# Tuning a helical minibinder against a DUF3284 protein

The starting design is a 63-residue minibinder whose three helices sit against strands and helices of its target, a DUF3284 domain-containing protein from Erysipelothrix sp.

Target sequence: MIKVSLVMPHNNEEVYDFIIKLFTDQFKISPERLLNHRYQTTMKYMKSFIPVEQRVSELIENERIEFVSQYGEQMIQSTYWLERQGENKTKVTLSEEGTSNKKTIDLNYKLFSFPLVNSSAKKKLKMRLYQINQSLKSAKEGDVE

Starting binder: SDEEEIEEIAFYLTFPGMSNSFIEYKGLSEEEKEKKRKKLIKEMFKLAKIALKEIKKEEKKNQ

Here is the predicted structure of the unmutated complex.
């Protein structure tokens, strides 16, 4: 499991609602239909198209959003944890964990224990949190009241 | 072979990198998305080669 955190200058309701909007926009459904809705798509990997199934698997209002992606035999679980730290202050933690029905990699290597693999994955998750924070900042600046 | 192991590791590393990628890709053209995918895959192959060397180094240490 790889885990990163960023403190955002927003209350947890604003952060939660924004992340929910990202998912509902992507899945093209209403928020009340989001939980466990299975979204089918494909992803291009090199010259192939890999089938992808995605769903939001857990929602705890203003506190937690769990998202699962299945890429063939590989499953990736991403979890957003929202911890209110003040009126306009939320600690957002993003974790990712991968599993595979093919056990050859997972059993024998423990890839994320190697420093370069670990740091590369954390940097990516941290950049994801920065993008969310920047988008929230831009939305609030557009609402100058 | 090493090539097969590198391909498997790169495949495994790529999909965490693409999880939630729709956040990053919002508003991008298909050409821009393709460029980002190619860059990610290339970076993951580079990382996979390094990881395999680390794995083999640890295996020799334990012999």
């Amino acid at each position: 499991m790889i885990k990163v955190s960023l403190v955002m200058p927003h209350n947890n309701e604003e952060v939660y609602d924004f992340i929910i909007k990202l998912f509902t926009d992507q899945f093209k459904i209403s928020p009340e239909r989001l939980l466990n809705h299975r979204y089918q798509t494909t992803m291009k990997y090199m010259k192939s198209f890999i089938p992808v199934e995605q769903r939001v698997s857990e929602l705890i209002e203003n506190e937690r959003i769990e998202f699962v992606s299945q890429y063939g035999e590989q499953m990736i679980q991403s979890t957003y944890w929202l911890e209110r730290q003040g009126e306009n202050k939320t600690k957002v933690t993003l974790s990712e964990e991968g599993t595979s029905n093919k056990k050859t990699i997972d059993l024998n290597y423990k890839l994320f224990s190697f420093p370069l693999v670990n740091s590369s994955a954390k940097k990516k998750l941290k950049m994801r949190l920065y993008q969310i924070n920047q988008s929230l900042k831009s939305a609030k600046e557009g609402d100058v009241e | 072979s090493d090539e097969e192991e590198i391909e498997e590791i790169a495949f495994y590393l790529t999909f965490p990198g693409m999880s939630n990628s729709f956040i990053e890709y919002k508003g991008l053209s298909e050409e821009e998305k393709e460029k980002k995918r190619k860059k990610l895959i290339k970076e993951m192959f580079k990382l996979a080669k390094i990881a395999l060397k680390e794995i083999k180094k640890e295996e020799k240490k334990n012999q």

Target residues are marked as such, and all others belong to the binder. Helix 1 sets F11, Y12, F15 and M18 against a largely hydrophobic surface that includes target M43, Y45, Y71, I76 and F112. N20, in the following loop, reaches target F67 and S78, and helix 2 covers target L22, F23 and R128. Helix 3 runs from target K44 and M46 to target F114, L116 and V117.

Every structure and outcome here comes from computational prediction, and no binding was measured. Each step mutates the best design so far, called the baseline, and is compared with it.

## Step 1: L47->R + E54->F

L47->R + E54->F is predicted to bind much more weakly. On helix 3, L47 rests against target L116 and V117, and E54 against target F114. The variant cannot be placed reliably, so its contacts are unknown. A charge on that hydrophobic patch is a plausible cause, but neither mutation is tested alone.

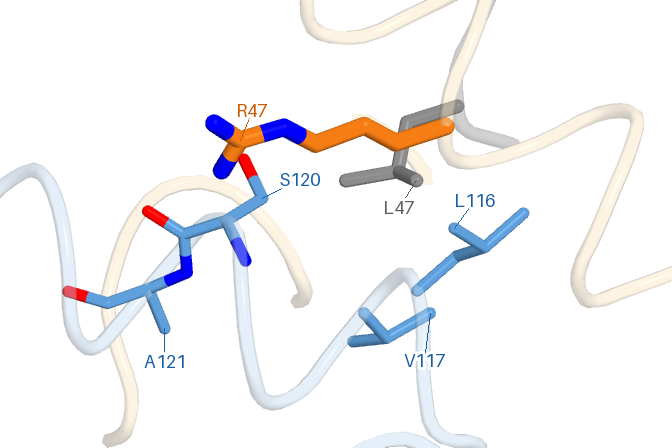
L47->R is overlaid on the baseline pose near target L116 and V117, with the old side chain gray, the new one orange and target residues blue. Each close-up shows one of several predicted models, with close polar atoms joined by dashes; the discussion ignores those that don't recur across predictions.

## Step 2: T14->S

T14->S reduces predicted binding. T14 lies against target Y45, and the serine variant has no dependable pose. Serine keeps the hydroxyl but drops the methyl group, which suggests that this small nonpolar contact with the ring is useful.

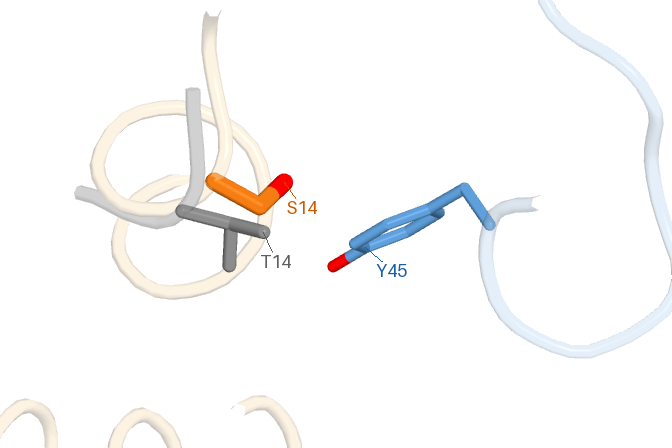
T14->S is overlaid on the baseline pose beside target Y45.

## Step 3: F15->N

F15->N gives a large predicted loss. F15 sits on helix 1 among target M43, Y71, Q74 and I76, and after the mutation the binder's placement is uncertain. A small polar amide is probably a poor substitute for a ring in this mostly nonpolar pocket.

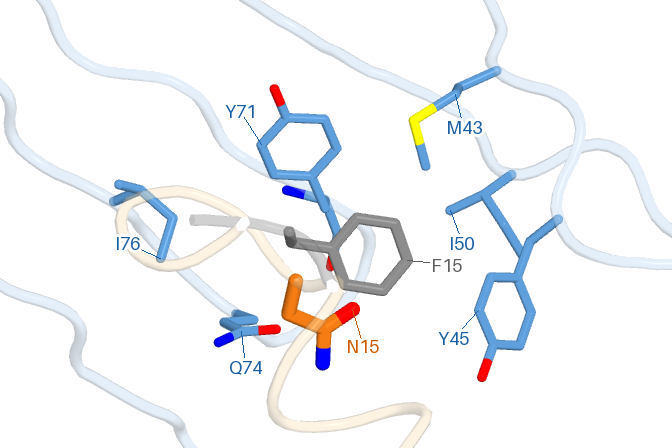
F15->N is superimposed on the baseline pose among target M43, Y71, Q74 and I76.

## Step 4: M44->Y

M44->Y is expected to reduce affinity sharply. M44, on helix 3, only grazes target S120, and no trustworthy complex emerges with tyrosine. So light a contact does not explain the loss, though a rigid ring may not fit where flexible methionine does.

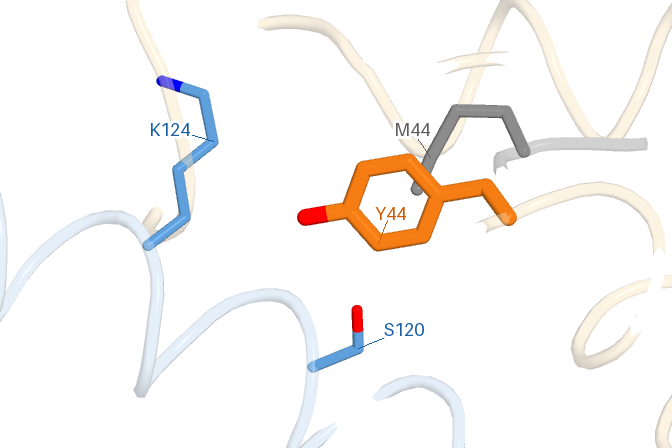
M44->Y is overlaid on the baseline pose near target S120 and K124.

## Step 5: A10->M + M18->F

With A10->M + M18->F, predicted binding is reduced. A10 just brushes target Y45, while M18 leans on target M43. Both mutations add bulk to helix 1 and could crowd it, but the variant's pose is unresolved and their effects cannot be separated.

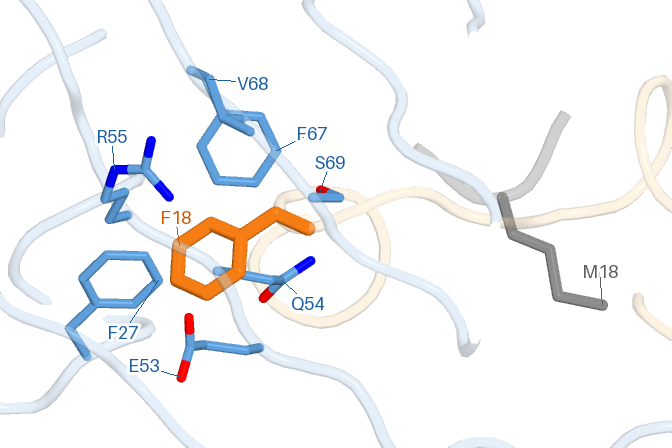
M18->F is superimposed on the baseline pose with target Q54, F67 and S69.

## Step 6: E34->W + I41->M

E34->W + I41->M is predicted to bind more weakly. On helix 3, E34 forms a salt bridge with target K44, and I41 contacts target Y45 and M46. The new contacts are uncertain. Tryptophan cannot keep the charge pair, and methionine reshapes a nonpolar contact, so either could contribute.

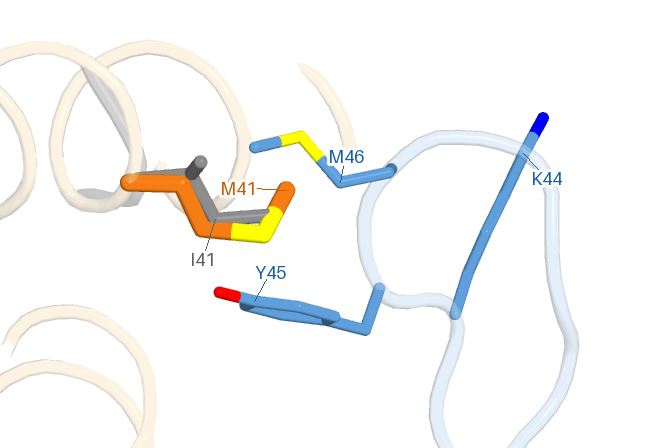
I41->M is shown with target K44, Y45 and M46.

## Step 7: S21->L + E24->P

S21->L + E24->P brings a predicted loss. S21 hardly reaches target R128, whereas E24 pairs with that arginine and touches target Q131. The variant has no reliable placement. Proline lacks a backbone NH and may distort helix 2, although the leucine could also be responsible.

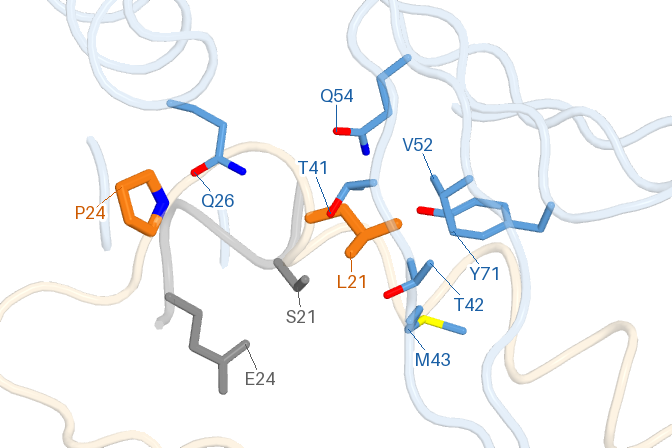
S21->L + E24->P is overlaid on the baseline pose with target Q26, M43, V52 and Q54.

## Step 8: F15->W + I50->W

F15->W + I50->W greatly reduces predicted binding. F15 occupies the pocket by target Y71 and I76, and I50 meets target L116 from helix 3. No convincing pose shows where the two larger rings go, and this step cannot assign the loss to either. The starting design remains the baseline.

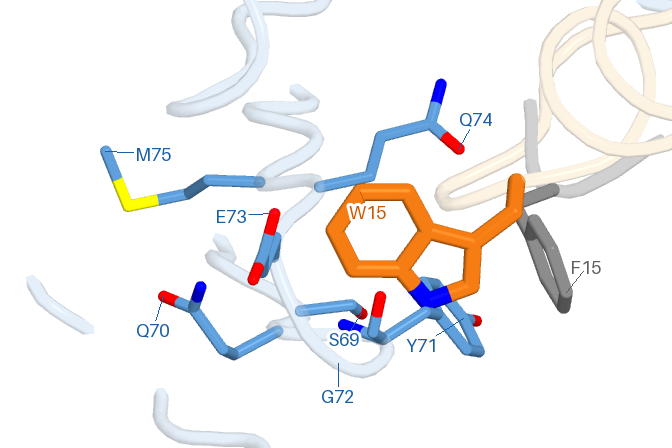
F15->W is superimposed on the baseline pose near target S69, Y71 and Q74.

## Step 9: N20->Q + E24->T

N20->Q + E24->T is predicted to bind much more tightly and becomes the baseline. Like N20, Q20 contacts target F67 and hydrogen bonds to target S78. It adds a hydrogen bond to target Y80 and lies against target R128, where N20 has a backbone hydrogen bond. T24 gives up the salt bridge and only skims target R128 and Q131.

Nearby, K26 leaves target K21 and D25 for target S135, shedding both a like-charge approach and a salt bridge. Glutamine's extra methylene plausibly lets its amide reach further across the strands, but the gain belongs to the pair of mutations.

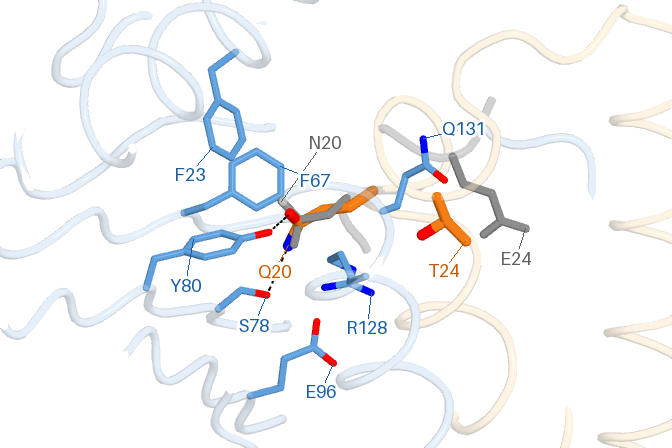
N20->Q + E24->T is shown with target F67, S78, Y80, R128 and Q131.

## Step 10: F15->S

F15->S is expected to reduce affinity greatly. In this baseline, F15 nestles among target M43, V52, S69, Y71 and I76. The serine variant cannot be positioned with confidence. As with asparagine, a small polar side chain probably leaves the pocket unfilled.

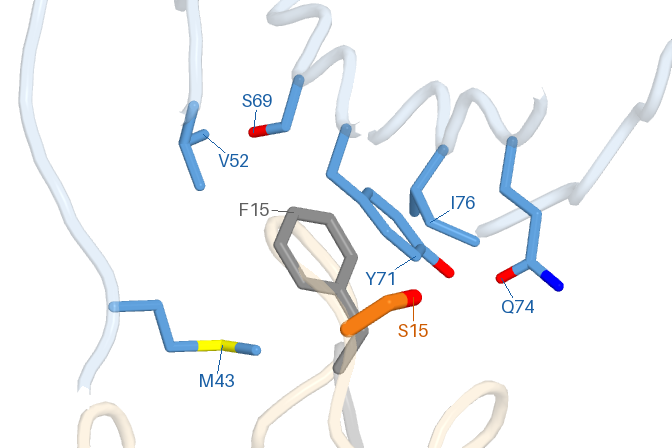
F15->S is overlaid on the baseline pose among target M43, V52, Y71 and I76.

## Step 11: K26->R

K26->R improves predicted binding and is carried forward. In the loop after helix 2, lysine touches target L22 and S135, and arginine keeps only the former. Elsewhere, M18 gains contact with target Y45, I55 meets target L111, and R37 hydrogen bonds to the backbone of target K44, while F11 and F15 lose target M43. The local contacts do not explain the gain, which may reflect a small shift of the whole binder.

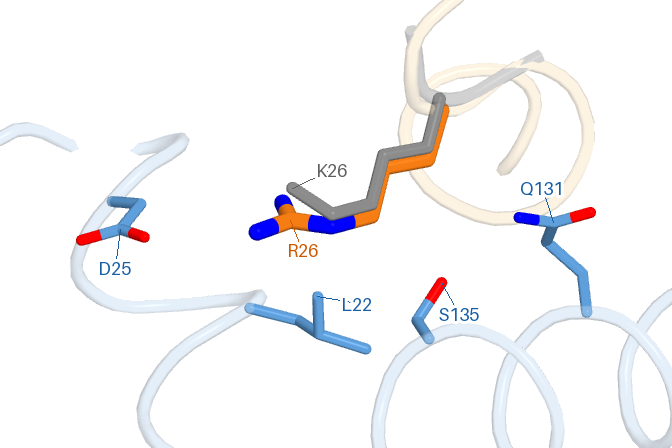
K26->R is shown with target L22, D25, Q131 and S135.

## Step 12: M18->L

M18->L produces a large predicted loss. Methionine reaches both target M43 and Y45, while leucine retains only target M43. New backbone hydrogen bonds appear, from F11 to target Y45 and from L13 to target K124, so the contacts hardly account for a loss this size. Methionine's slender, unbranched shape may simply fit better.

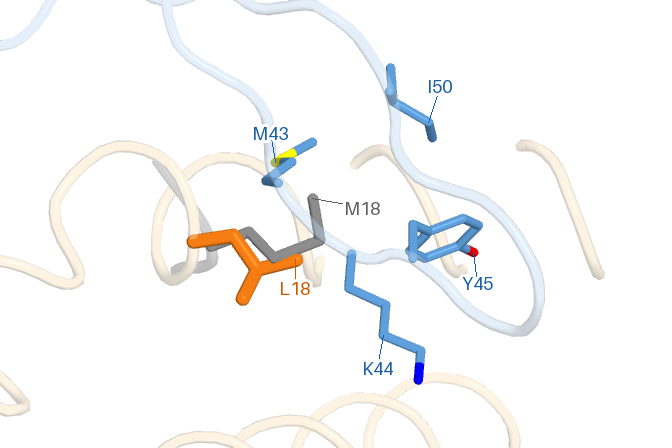
M18->L is shown beside target M43 and Y45.

## Step 13: A10->P

A10->P is predicted to bind far more weakly. A10 makes only glancing contact with target Y45, and the variant's binding mode is unclear. The likely problem is the backbone: proline could kink helix 1 just ahead of F11, Y12 and F15.

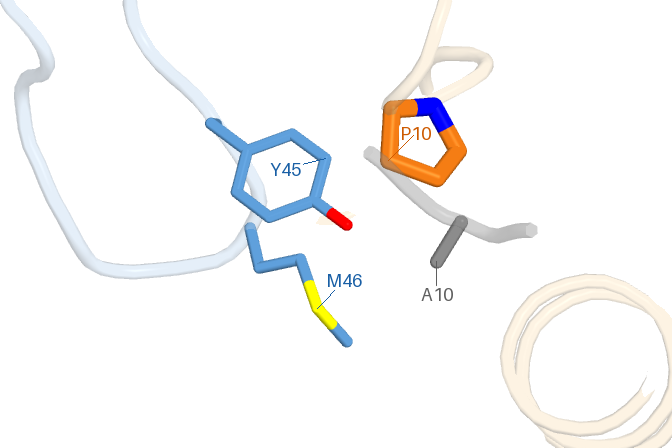
A10->P is shown near target Y45 and M46.

## Step 14: P16->R

P16->R is expected to enhance affinity and joins the baseline. Proline touches only target I76. Arginine keeps that contact, extends to target F112 and forms a salt bridge with target E96. Its long aliphatic stem and charged tip seem well matched to a nonpolar surface with an acid at its edge, and removing a proline may also steady helix 1. F11 and F15 regain target M43, while M18 loses target Y45.

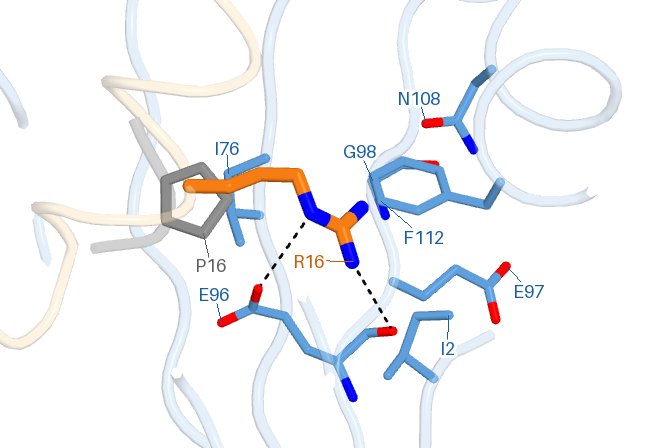
P16->R is shown with target I76, E96 and F112.

## Step 15: Q20->K

With Q20->K, predicted binding is sharply reduced. Here Q20 lies against target F67, Y80 and R128 and hydrogen bonds to target S78, Y80 and R128. Lysine keeps the bond to target S78 and gains a salt bridge with target E96, but it loses target F67 and Y80 and brings a positive charge close to target R128. The site appears to prefer a neutral amide, which can both donate and accept hydrogen bonds.

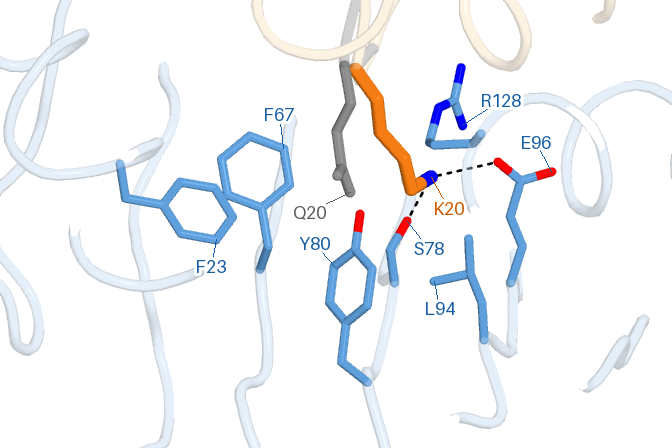
Q20->K is shown among target F67, S78, Y80, E96 and R128.

## Step 16: F15->W

F15->W leaves predicted binding essentially unchanged, so F15 stays. Tryptophan keeps most of the pocket contacts, trades target V52 for target M75 and hydrogen bonds to target S69. The pocket seems to accept either aromatic ring. That casts suspicion on I50->W in step 8, although the baseline there is different.

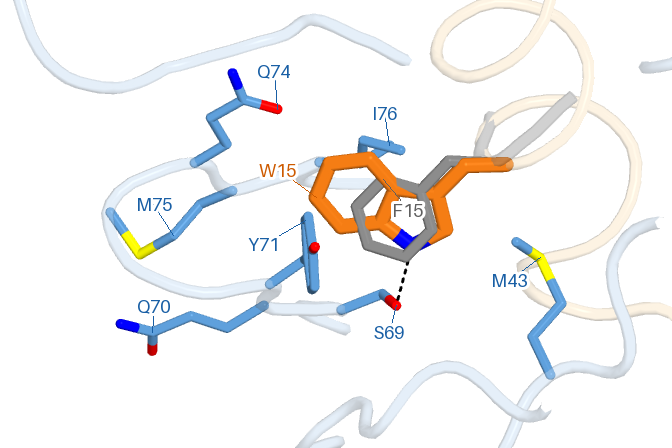
F15->W is shown with target M43, S69, Y71, M75 and I76.

## Step 17: E34->D

E34->D is predicted to bind about as tightly as the baseline and is not kept. Aspartate preserves glutamate's salt bridge with target K44. The flexible lysine can presumably adjust to the shorter acid.

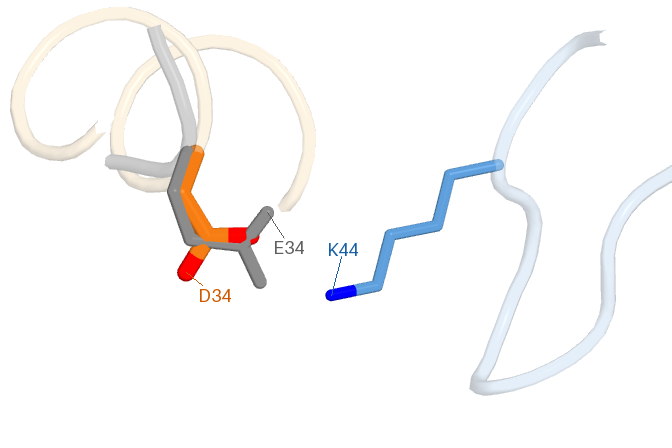
E34->D is shown beside target K44.

## Step 18: R37->Y + F45->V

R37->Y + F45->V gives no clear predicted gain or loss, and the baseline stands. R37 lies against target K44 despite their like charges, while Y37 makes no consistent target contact. F45 brushes target Y45 and M46, and V45 only the latter. Both helix 3 positions look peripheral, though opposing effects could be cancelling.

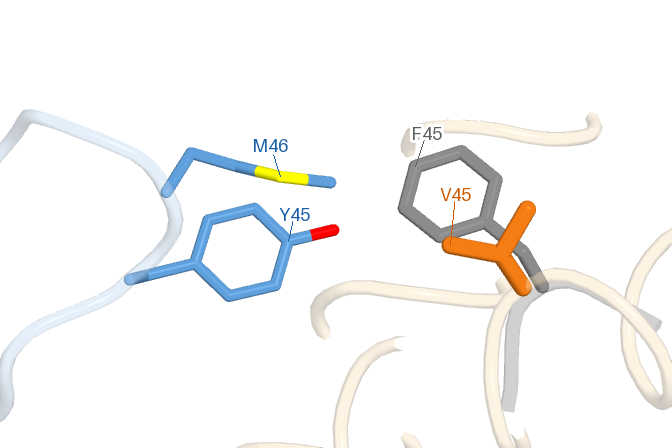
F45->V is shown near target Y45 and M46.

## Step 19: F11->L

After F11->L, predicted binding is about the same, and F11 is retained. Phenylalanine spreads over target M43, Y45, I50, Y71 and Q74, whereas leucine holds only target Y45 and Y71. A nonpolar side chain against those tyrosines may be all this position needs.

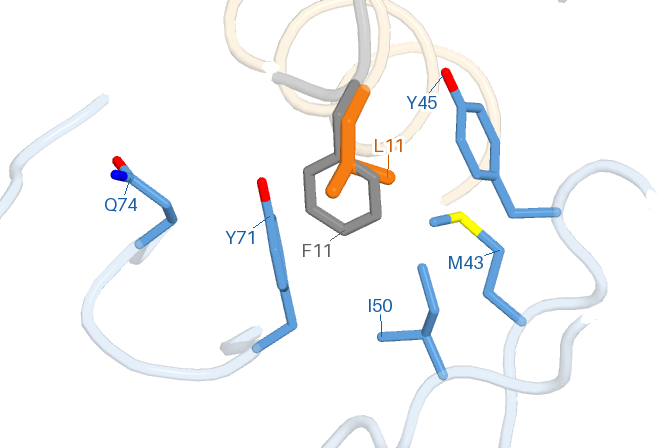
F11->L is shown among target M43, Y45, I50, Y71 and Q74.

## The resulting design

The best design is the baseline from step 14, which carries P16->R + N20->Q + E24->T + K26->R. It is predicted to bind much more tightly than the starting design, and its interface is modelled with confidence.

Final binder: SDEEEIEEIAFYLTFRGMSQSFITYRGLSEEEKEKKRKKLIKEMFKLAKIALKEIKKEEKKNQ

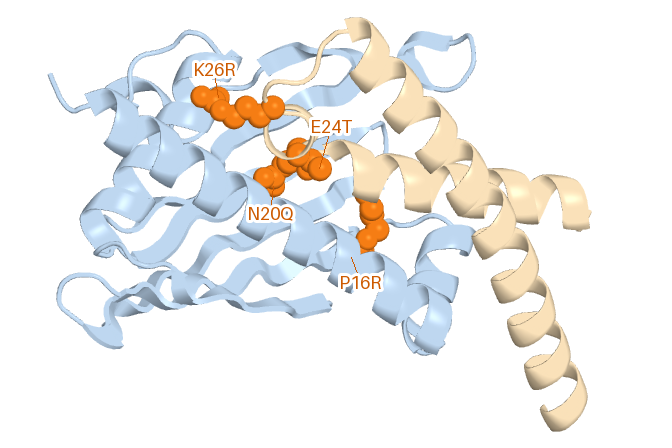
The whole final complex is shown with the target pale blue, the binder pale orange and the side chains that differ from the start as orange spheres.

## What this target wants from a binder

The predictions favor an intact helix 1 with a nonpolar face against target M43, Y45, Y71 and I76. Position 15 does best with an aromatic ring, either phenylalanine or tryptophan. Threonine is preferred to serine at 14 and methionine to leucine at 18, while 11 accepts leucine as well as phenylalanine.

Beside that patch, they favor long polar side chains: arginine at 16 to reach target E96, and glutamine at 20 to hydrogen bond with target S78, Y80 and R128. The glutamine's predicted gain comes together with threonine at 24, and arginine is preferred to lysine at 26. On helix 3, either acid serves at 34 opposite target K44. Keeping aliphatic residues at 47 and 50 against target L116 looks prudent, though that evidence comes from paired mutations.

The predictions disfavor small polar residues at 15, lysine at 20, proline at 10 and tyrosine at 44. They also caution against judging a mutation by one attractive contact: a new salt bridge to target E96 accompanies a predicted gain from position 16, but a large predicted loss from position 20.